Substitutions in a minibinder against a bacterial methionyl-tRNA formyltransferase-like protein

A loop methionine stands out at this site on the target, a bacterial methionyl-tRNA formyltransferase-like protein. The first helix of a 63-residue minibinder lies across it.

Target sequence: MQEDLDSVTEWLLRASSEIPREYFQLPVADAEEPEYRERVYCYELYHRWRCHWPGDFPFSLGGEVDKTGHPIIRGNPKPDFLVHVPGKMTNLLVVEVKPRNRDIGRMAEDLKKLVAFRRQPVNYFAAYFLVYGLTLSEWPTLRERLLLAARGDVEFDRMLISCFVHEAPGERAKAVAWQ

Starting binder: MKEELLRYIIALIWNADSDEEEEAAEQLYDEAVEADKNGLSDEEIEAMIEEYAEQFGWDDIFS

In silico complex, binder last:
């Protein structure tokens, strides 16, 4: 599990550095710039990440980009990325992605979802929260706001989640101190 | 029903390895939701999930 996670994570970080500027768009209301849905970032990340994935690797990369079947079940949208063994409850990694300007409440909902995936019965080995378009210097402020937003949830455990920041196109996403 | 039971059934759908497996998991979802509405206990719904998991060779996580 840990060796496989380390491999998948390295491929993710390489993939993040390969995302072109046109796919690194923040969703904006009333902006004069071309608006891309945040899914555009995720579709390109999926493509670049898959390119590093060996054909004989035992885990598959899925998620929201693979919306066959039931992508939203009773208001439970499929996570942005899922890494598991096909046909088994062998679950390596779940990832949620958000642009820097997403509502704090939405981000906190993602964090709670990630915690739930880390626990019985699905027991994902790792959970990643990736924020793109955020500078490293901005992370401590966002971190405090997220911890405050999740404060009332007795089930929330930040130690179950690893956080990454992707500052800009051409740069590699970087792990950030969550605590 | 418990949120963890629902999460497991949804994961069966998302992790399915074939159209047959996915369709069966979707049917399990519909049956479990209906059973919950008709007053079946969480233990009874767990048994439905375990039967599906055994049929398709998934690990038993409720025992």
């Amino acid at each position: 599990m840990q060796e496989d996670l380390d491999s998948v994570t390295e491929w993710l970080l390489r993939a993040s550095s390969e995302i072109p500027r046109e796919y690194f768009q923040l969703p904006v209301a009333d902006a004069e710039e071309p608006e891309y849905r945040e899914r555009v970032y995720c579709y390109e990340l999926y493509h670049r990440w898959r390119c590093h994935w060996p054909g004989d690797f035992p885990f598959s990369l899925g998620g929201e980009v693979d919306k066959t079947g039931h992508p939203i079940i009773r208001g439970n949208p499929k996570p942005d990325f899922l890494v598991h063994v096909p046909g088994k409850m062998t679950n390596l990694l779940v990832v949620e992605v958000k642009p820097r300007n997403r509502d704090i409440g939405r981000m906190a909902e993602d964090l709670k979802k990630l915690v739930a995936f880390r626990r019985q019965p699905v027991n994902y080995f790792a959970a990643y929260f990736l924020v793109y378009g955020l500078t490293l210097s901005e992370w401590p402020t966002l971190r405090e706001r997220l911890l405050l937003a999740a404060r009332g949830d007795v089930e929330f455990d930040r130690m179950l989640i690893s956080c990454f920041v992707h500052e800009a196109p051409g740069e590699r996403a970087k792990a950030v101190a969550w605590q | 029903m418990k949120e963890e039971l629902l999460r497991y059934i949804i994961a069966l759908i998302w992790n399915a390895d074939s159209d047959e497996e996915e369709e069966a998991a979707e049917q399990l979802y519909d049956e479990a939701v209906e059973a919950d509405k008709n007053g079946l206990s969480d233990e009874e719904i767990e048994a439905m999930i375990e039967e599906y998991a055994e049929q398709f060779g998934w690990d038993d996580i409720f025992s």

All structures and outcomes here are computed predictions, untested by experiment. Substitutions are always in the binder, and residues numbered above 63 belong to the target. Each mutant is compared with the parent sequence, meaning the best design so far.

1. What do E4R, L6M, V33Q and F62Y do together? Glu4 and Phe62 rest on target Pro121, Leu6 grazes Asn76, and Val33 has no lasting contact. Predicted binding is essentially unchanged, so the parent sequence stays. Tyr62 keeps the Pro121 contact, as another aromatic ring might, while Arg4 only brushes the target.

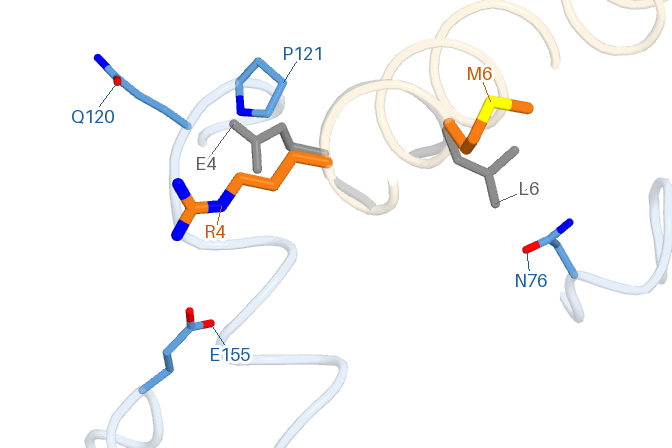
E4R and L6M near target Asn76, Gln120, Pro121 and Glu155, with old side chains gray, new ones orange and target residues blue. The close-ups each come from a single predicted structure, whose polar contacts are dashed; only those that persist from model to model count as bonds in the text.

2. Does E22D matter, given that Glu22 in the second helix just reaches target Thr68? The mutant scores below the parent sequence and cannot be placed reliably. So faint a contact does not explain this, though aspartate's weaker preference for helices may.

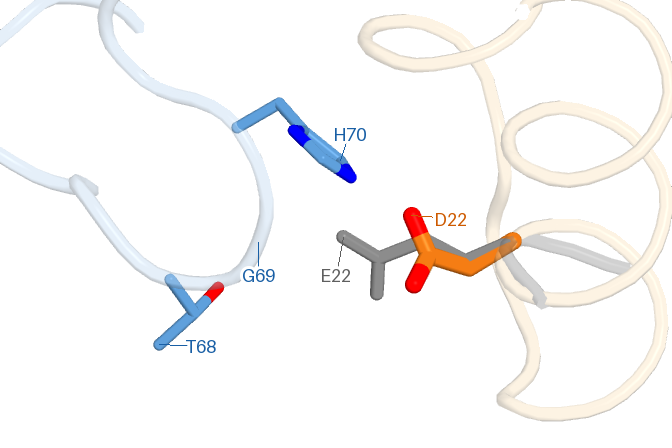
E22D overlaid near target Thr68, Gly69 and His70.

3. How does N15F fare? Asn15 hydrogen-bonds to target His84, Asn91 and the Lys88 backbone, and its own backbone bonds to that of Gly87. Predicted binding is greatly reduced, with no dependable placement. A phenyl ring cannot replace the amide's hydrogen bonds and probably crowds this polar spot.

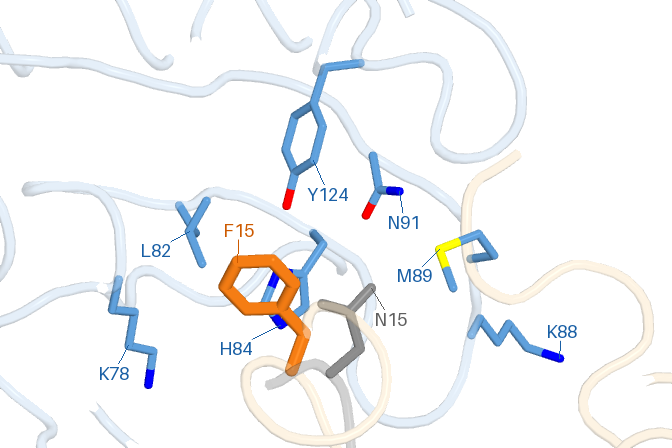
N15F overlaid near target His84, Lys88, Met89 and Asn91.

4. What follows from A11V, where Ala11 lies against target Met89? The substitution is predicted to be helpful and is carried forward. Val11 keeps Met89 and adds Phe117 and Val122, both of which binder Arg7 now also touches. The extra methyl groups likely fill a hydrophobic gap.

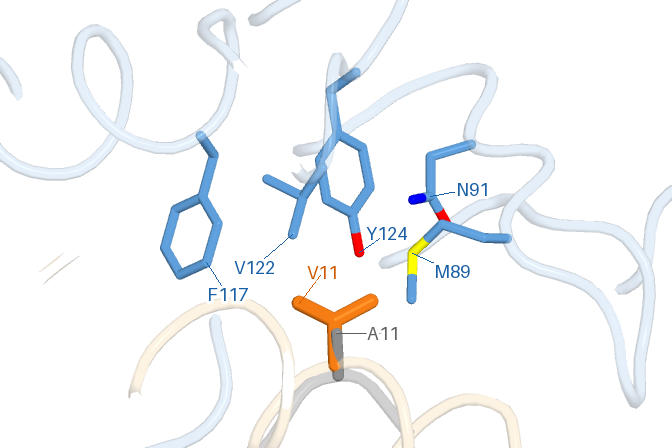
A11V among target Met89, Phe117 and Val122.

5. What is the effect of W58M, at a loop tryptophan covering target Gly87, Lys88 and Met89? Predicted binding is reduced. Met58 retains only Met89, and the binder shifts, taking Arg7 off target Ala116 and Phe117. In this sequence, the broad ring may help hold the binder's orientation.

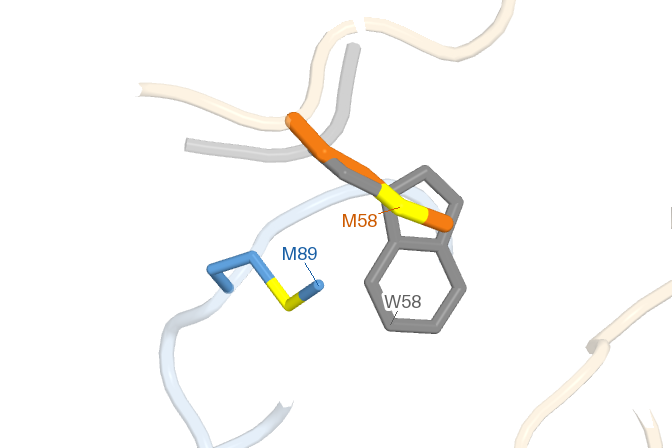
W58M beside target Met89, with the binders superimposed.

6. How does N15M compare with the asparagine bonded to target His84, Asn91 and Lys88? It scores far below the parent sequence, and its position on the target is uncertain. Methionine is flexible where phenylalanine is rigid, so their shared lack of an amide is the likelier problem.

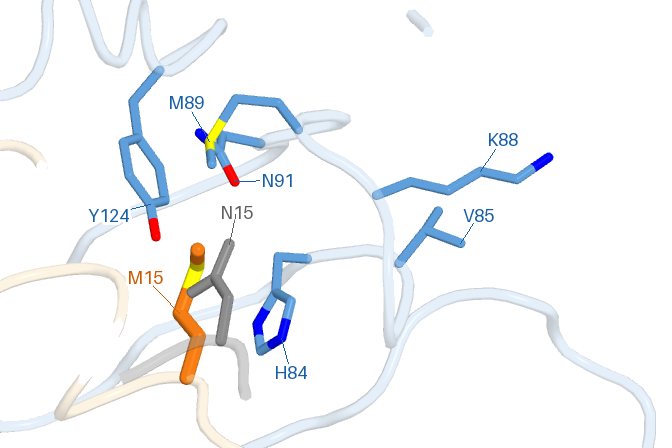
N15M near target His84, Lys88 and Asn91.

7. What happens with I10Y, N15A, D17P and E22Q? Ile10 meets target Asn76, Asn15 makes its hydrogen bonds, Asp17 lies on Pro86 and Gly87, and Glu22 grazes His70. The set is predicted to be very harmful, leaving no trustworthy binding arrangement. Losing Asn15 is a plausible cause, but the other substitutions may contribute.

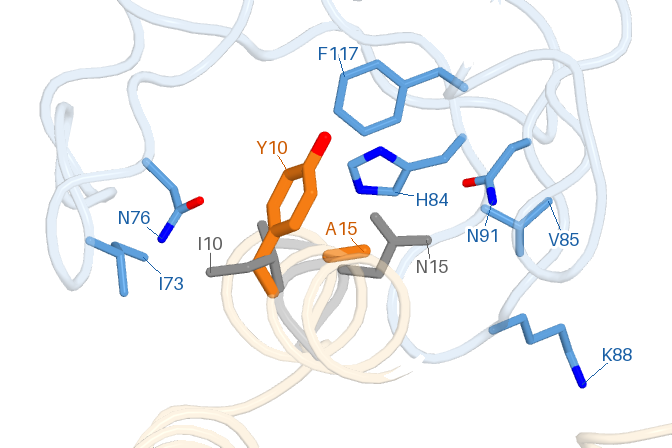
N15A and I10Y overlaid near target Ile73, Asn76, His84 and Asn91.

8. And E22Q, D30E, E46I and W58M? Glu22 skims target His70, Asp30 forms a salt bridge with Arg74, Glu46 has no stable partner, and Trp58 covers Gly87 through Met89. This mutant scores below the parent sequence. The salt bridge disappears, Met58 holds only Met89, and the binder shifts. The resemblance to W58M alone suggests a shared cause.

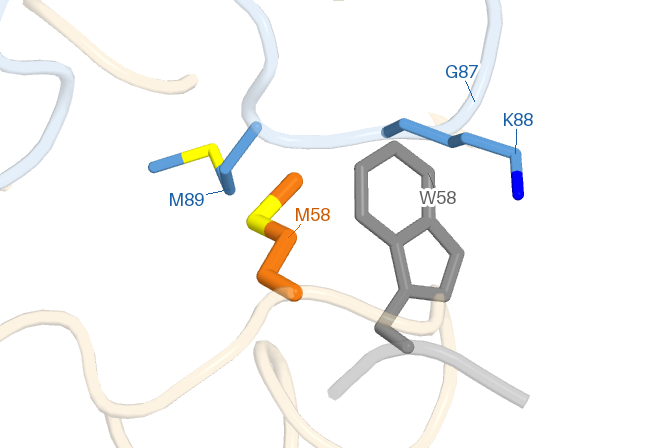
W58M beside target Gly87, Lys88 and Met89.

9. Does L40A make a difference, at a loop leucine with no persistent target contact? Predicted binding is improved, and the mutant becomes the parent sequence. Ala40 also stays off the target, so the effect is presumably indirect. Elsewhere, binder Tyr8 gains Val122, and Asp59 forms a salt bridge with Lys88.

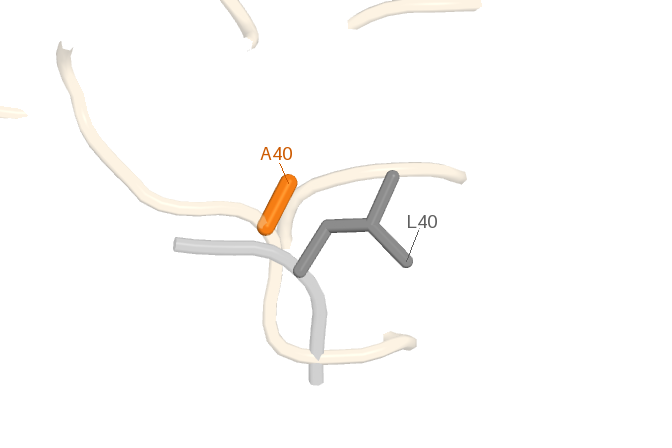
L40A, with no target residue near enough to draw.

10. What comes of E21W, where Glu21 lightly touches target Gly87? The substitution is predicted to be very harmful. Trp21 presses on Gly87 and Lys88, but the binder moves: Arg7 loses Phe117 and Val122, and Tyr8 loses Met89. The bulky ring seems to gain its contacts at the first helix's expense.

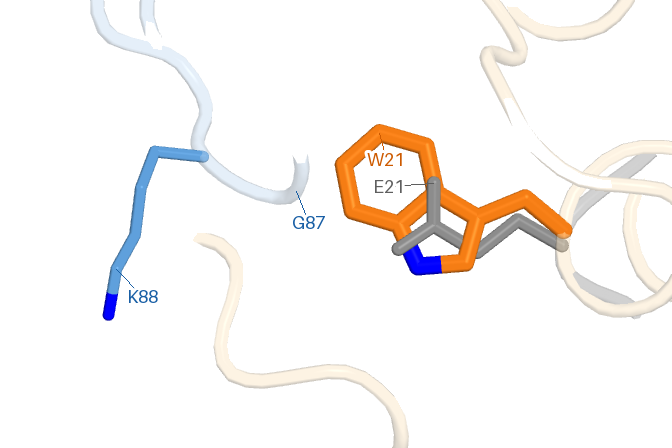
E21W beside target Gly87 and Lys88, with the binders superimposed.

11. What does removing a charge with E4Q do, when Glu4 now only brushes target Gln120 and Pro121? It is predicted to be harmless, but brings no clear gain and is not kept. Gln4 makes the same glancing contacts, suggesting that this charge matters little.

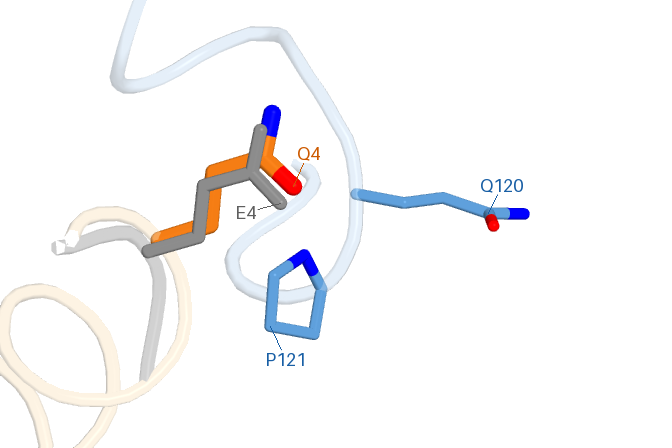
E4Q near target Gln120 and Pro121.

12. How do L6E, E21M, W58M and I61P combine? Leu6 has no regular contact, Glu21 grazes target Gly87, Trp58 spans Gly87 through Met89, and Ile61 skims Met89. The mutant scores above the parent sequence and replaces it. Met21 rests on Gly87 and Met58 on Lys88 and Met89, while Glu6 brushes Arg74 and Asn76, and Pro61 brushes Pro121. Binder Trp14 gains a hydrogen bond to the His70 backbone, although the salt bridges to Arg74 and Lys88 are lost. No single substitution can be credited, and the earlier cost of W58M is apparently offset or avoided here.

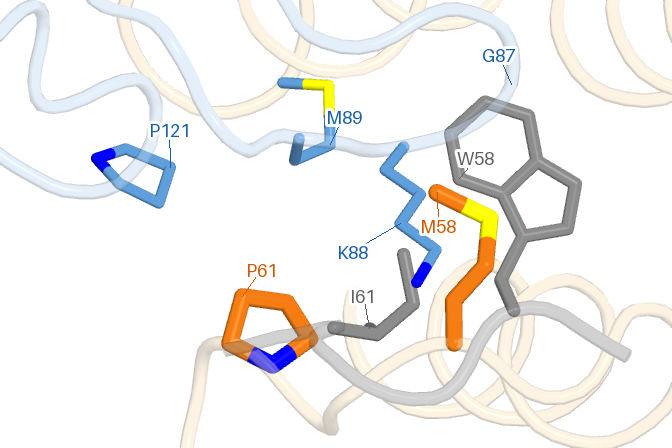
W58M and I61P near target Gly87, Lys88, Met89 and Pro121.

13. What about G57E, at a loop glycine without a steady target partner? Predicted binding is about the same, and the parent sequence stands. Glu57 finds no partner either, which may be why. The bond from binder Asn15 to His84 drops out without evident cost.

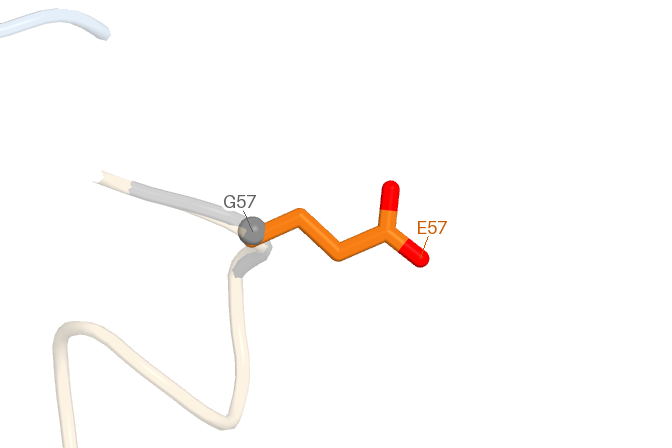
G57E, with no target residue in drawing range.

14. How does R7M turn out, where Arg7 lies along target Ala116, Phe117 and Val122? Predicted binding is sharply reduced. Met7 touches the same residues, so its contacts do not explain the drop. Elsewhere, binder Val11 loses Phe117 and Trp14 loses its bond to His70, hinting that arginine's length or charge helps seat the helix.

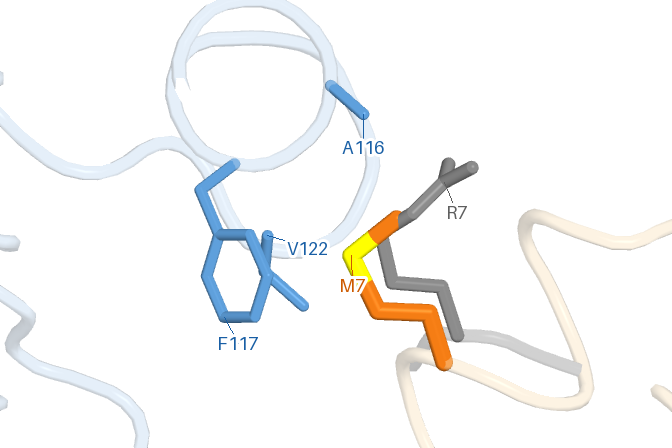
R7M against target Ala116, Phe117 and Val122.

15. What results from Y8E, W14Q, N15L and M21N? Tyr8 contacts target Met89, Pro121 and Val122; Trp14 nestles among residues including Ile73, Pro79, Leu82 and Phe117; Asn15 bonds to His84 and Asn91; and Met21 touches Gly87. The mutant scores far below the parent sequence and has no reliable placement. It probably sacrifices both aromatic packing and hydrogen bonds, though their shares cannot be separated.

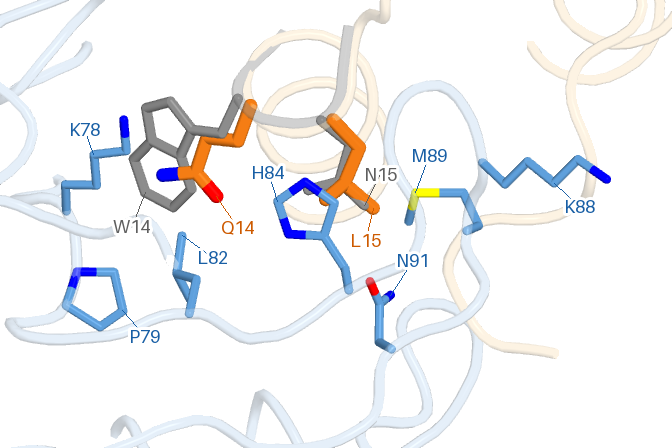
W14Q and N15L overlaid near target Pro79, Leu82, His84 and Asn91.

The best design is mutant 12, which carries A11V, L40A, L6E, E21M, W58M and I61P. It scores far above the start, and its interface is predicted with confidence.

Final binder: MKEELERYIIVLIWNADSDEMEEAAEQLYDEAVEADKNGASDEEIEAMIEEYAEQFGMDDPFS

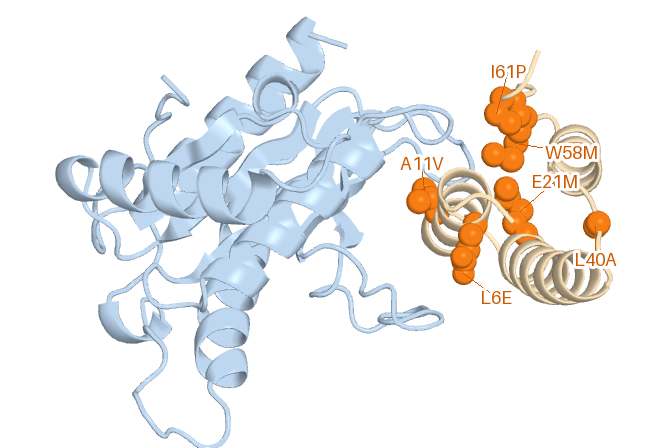
The final complex, with the target pale blue, the binder pale orange and side chains that differ from the start as orange spheres.

The predictions favor an interface carried by the binder's first helix. Position 15 calls for asparagine, whose amide bonds to target His84, Asn91 and the Lys88 backbone. Valine suits position 11 better than alanine, reaching Met89, Phe117 and Val122, and arginine is strongly preferred to methionine at position 7. The aromatic rings of Tyr8 and Trp14 cover largely hydrophobic surfaces, though neither is tested alone.

Around this core, binder position 4 tolerates glutamine, 57 tolerates glutamate, and alanine is favored over leucine at 40. Methionine at 58 depends on the accompanying substitutions. The predictions argue against aspartate at 22, tryptophan at 21, and above all a nonpolar side chain in place of Asn15.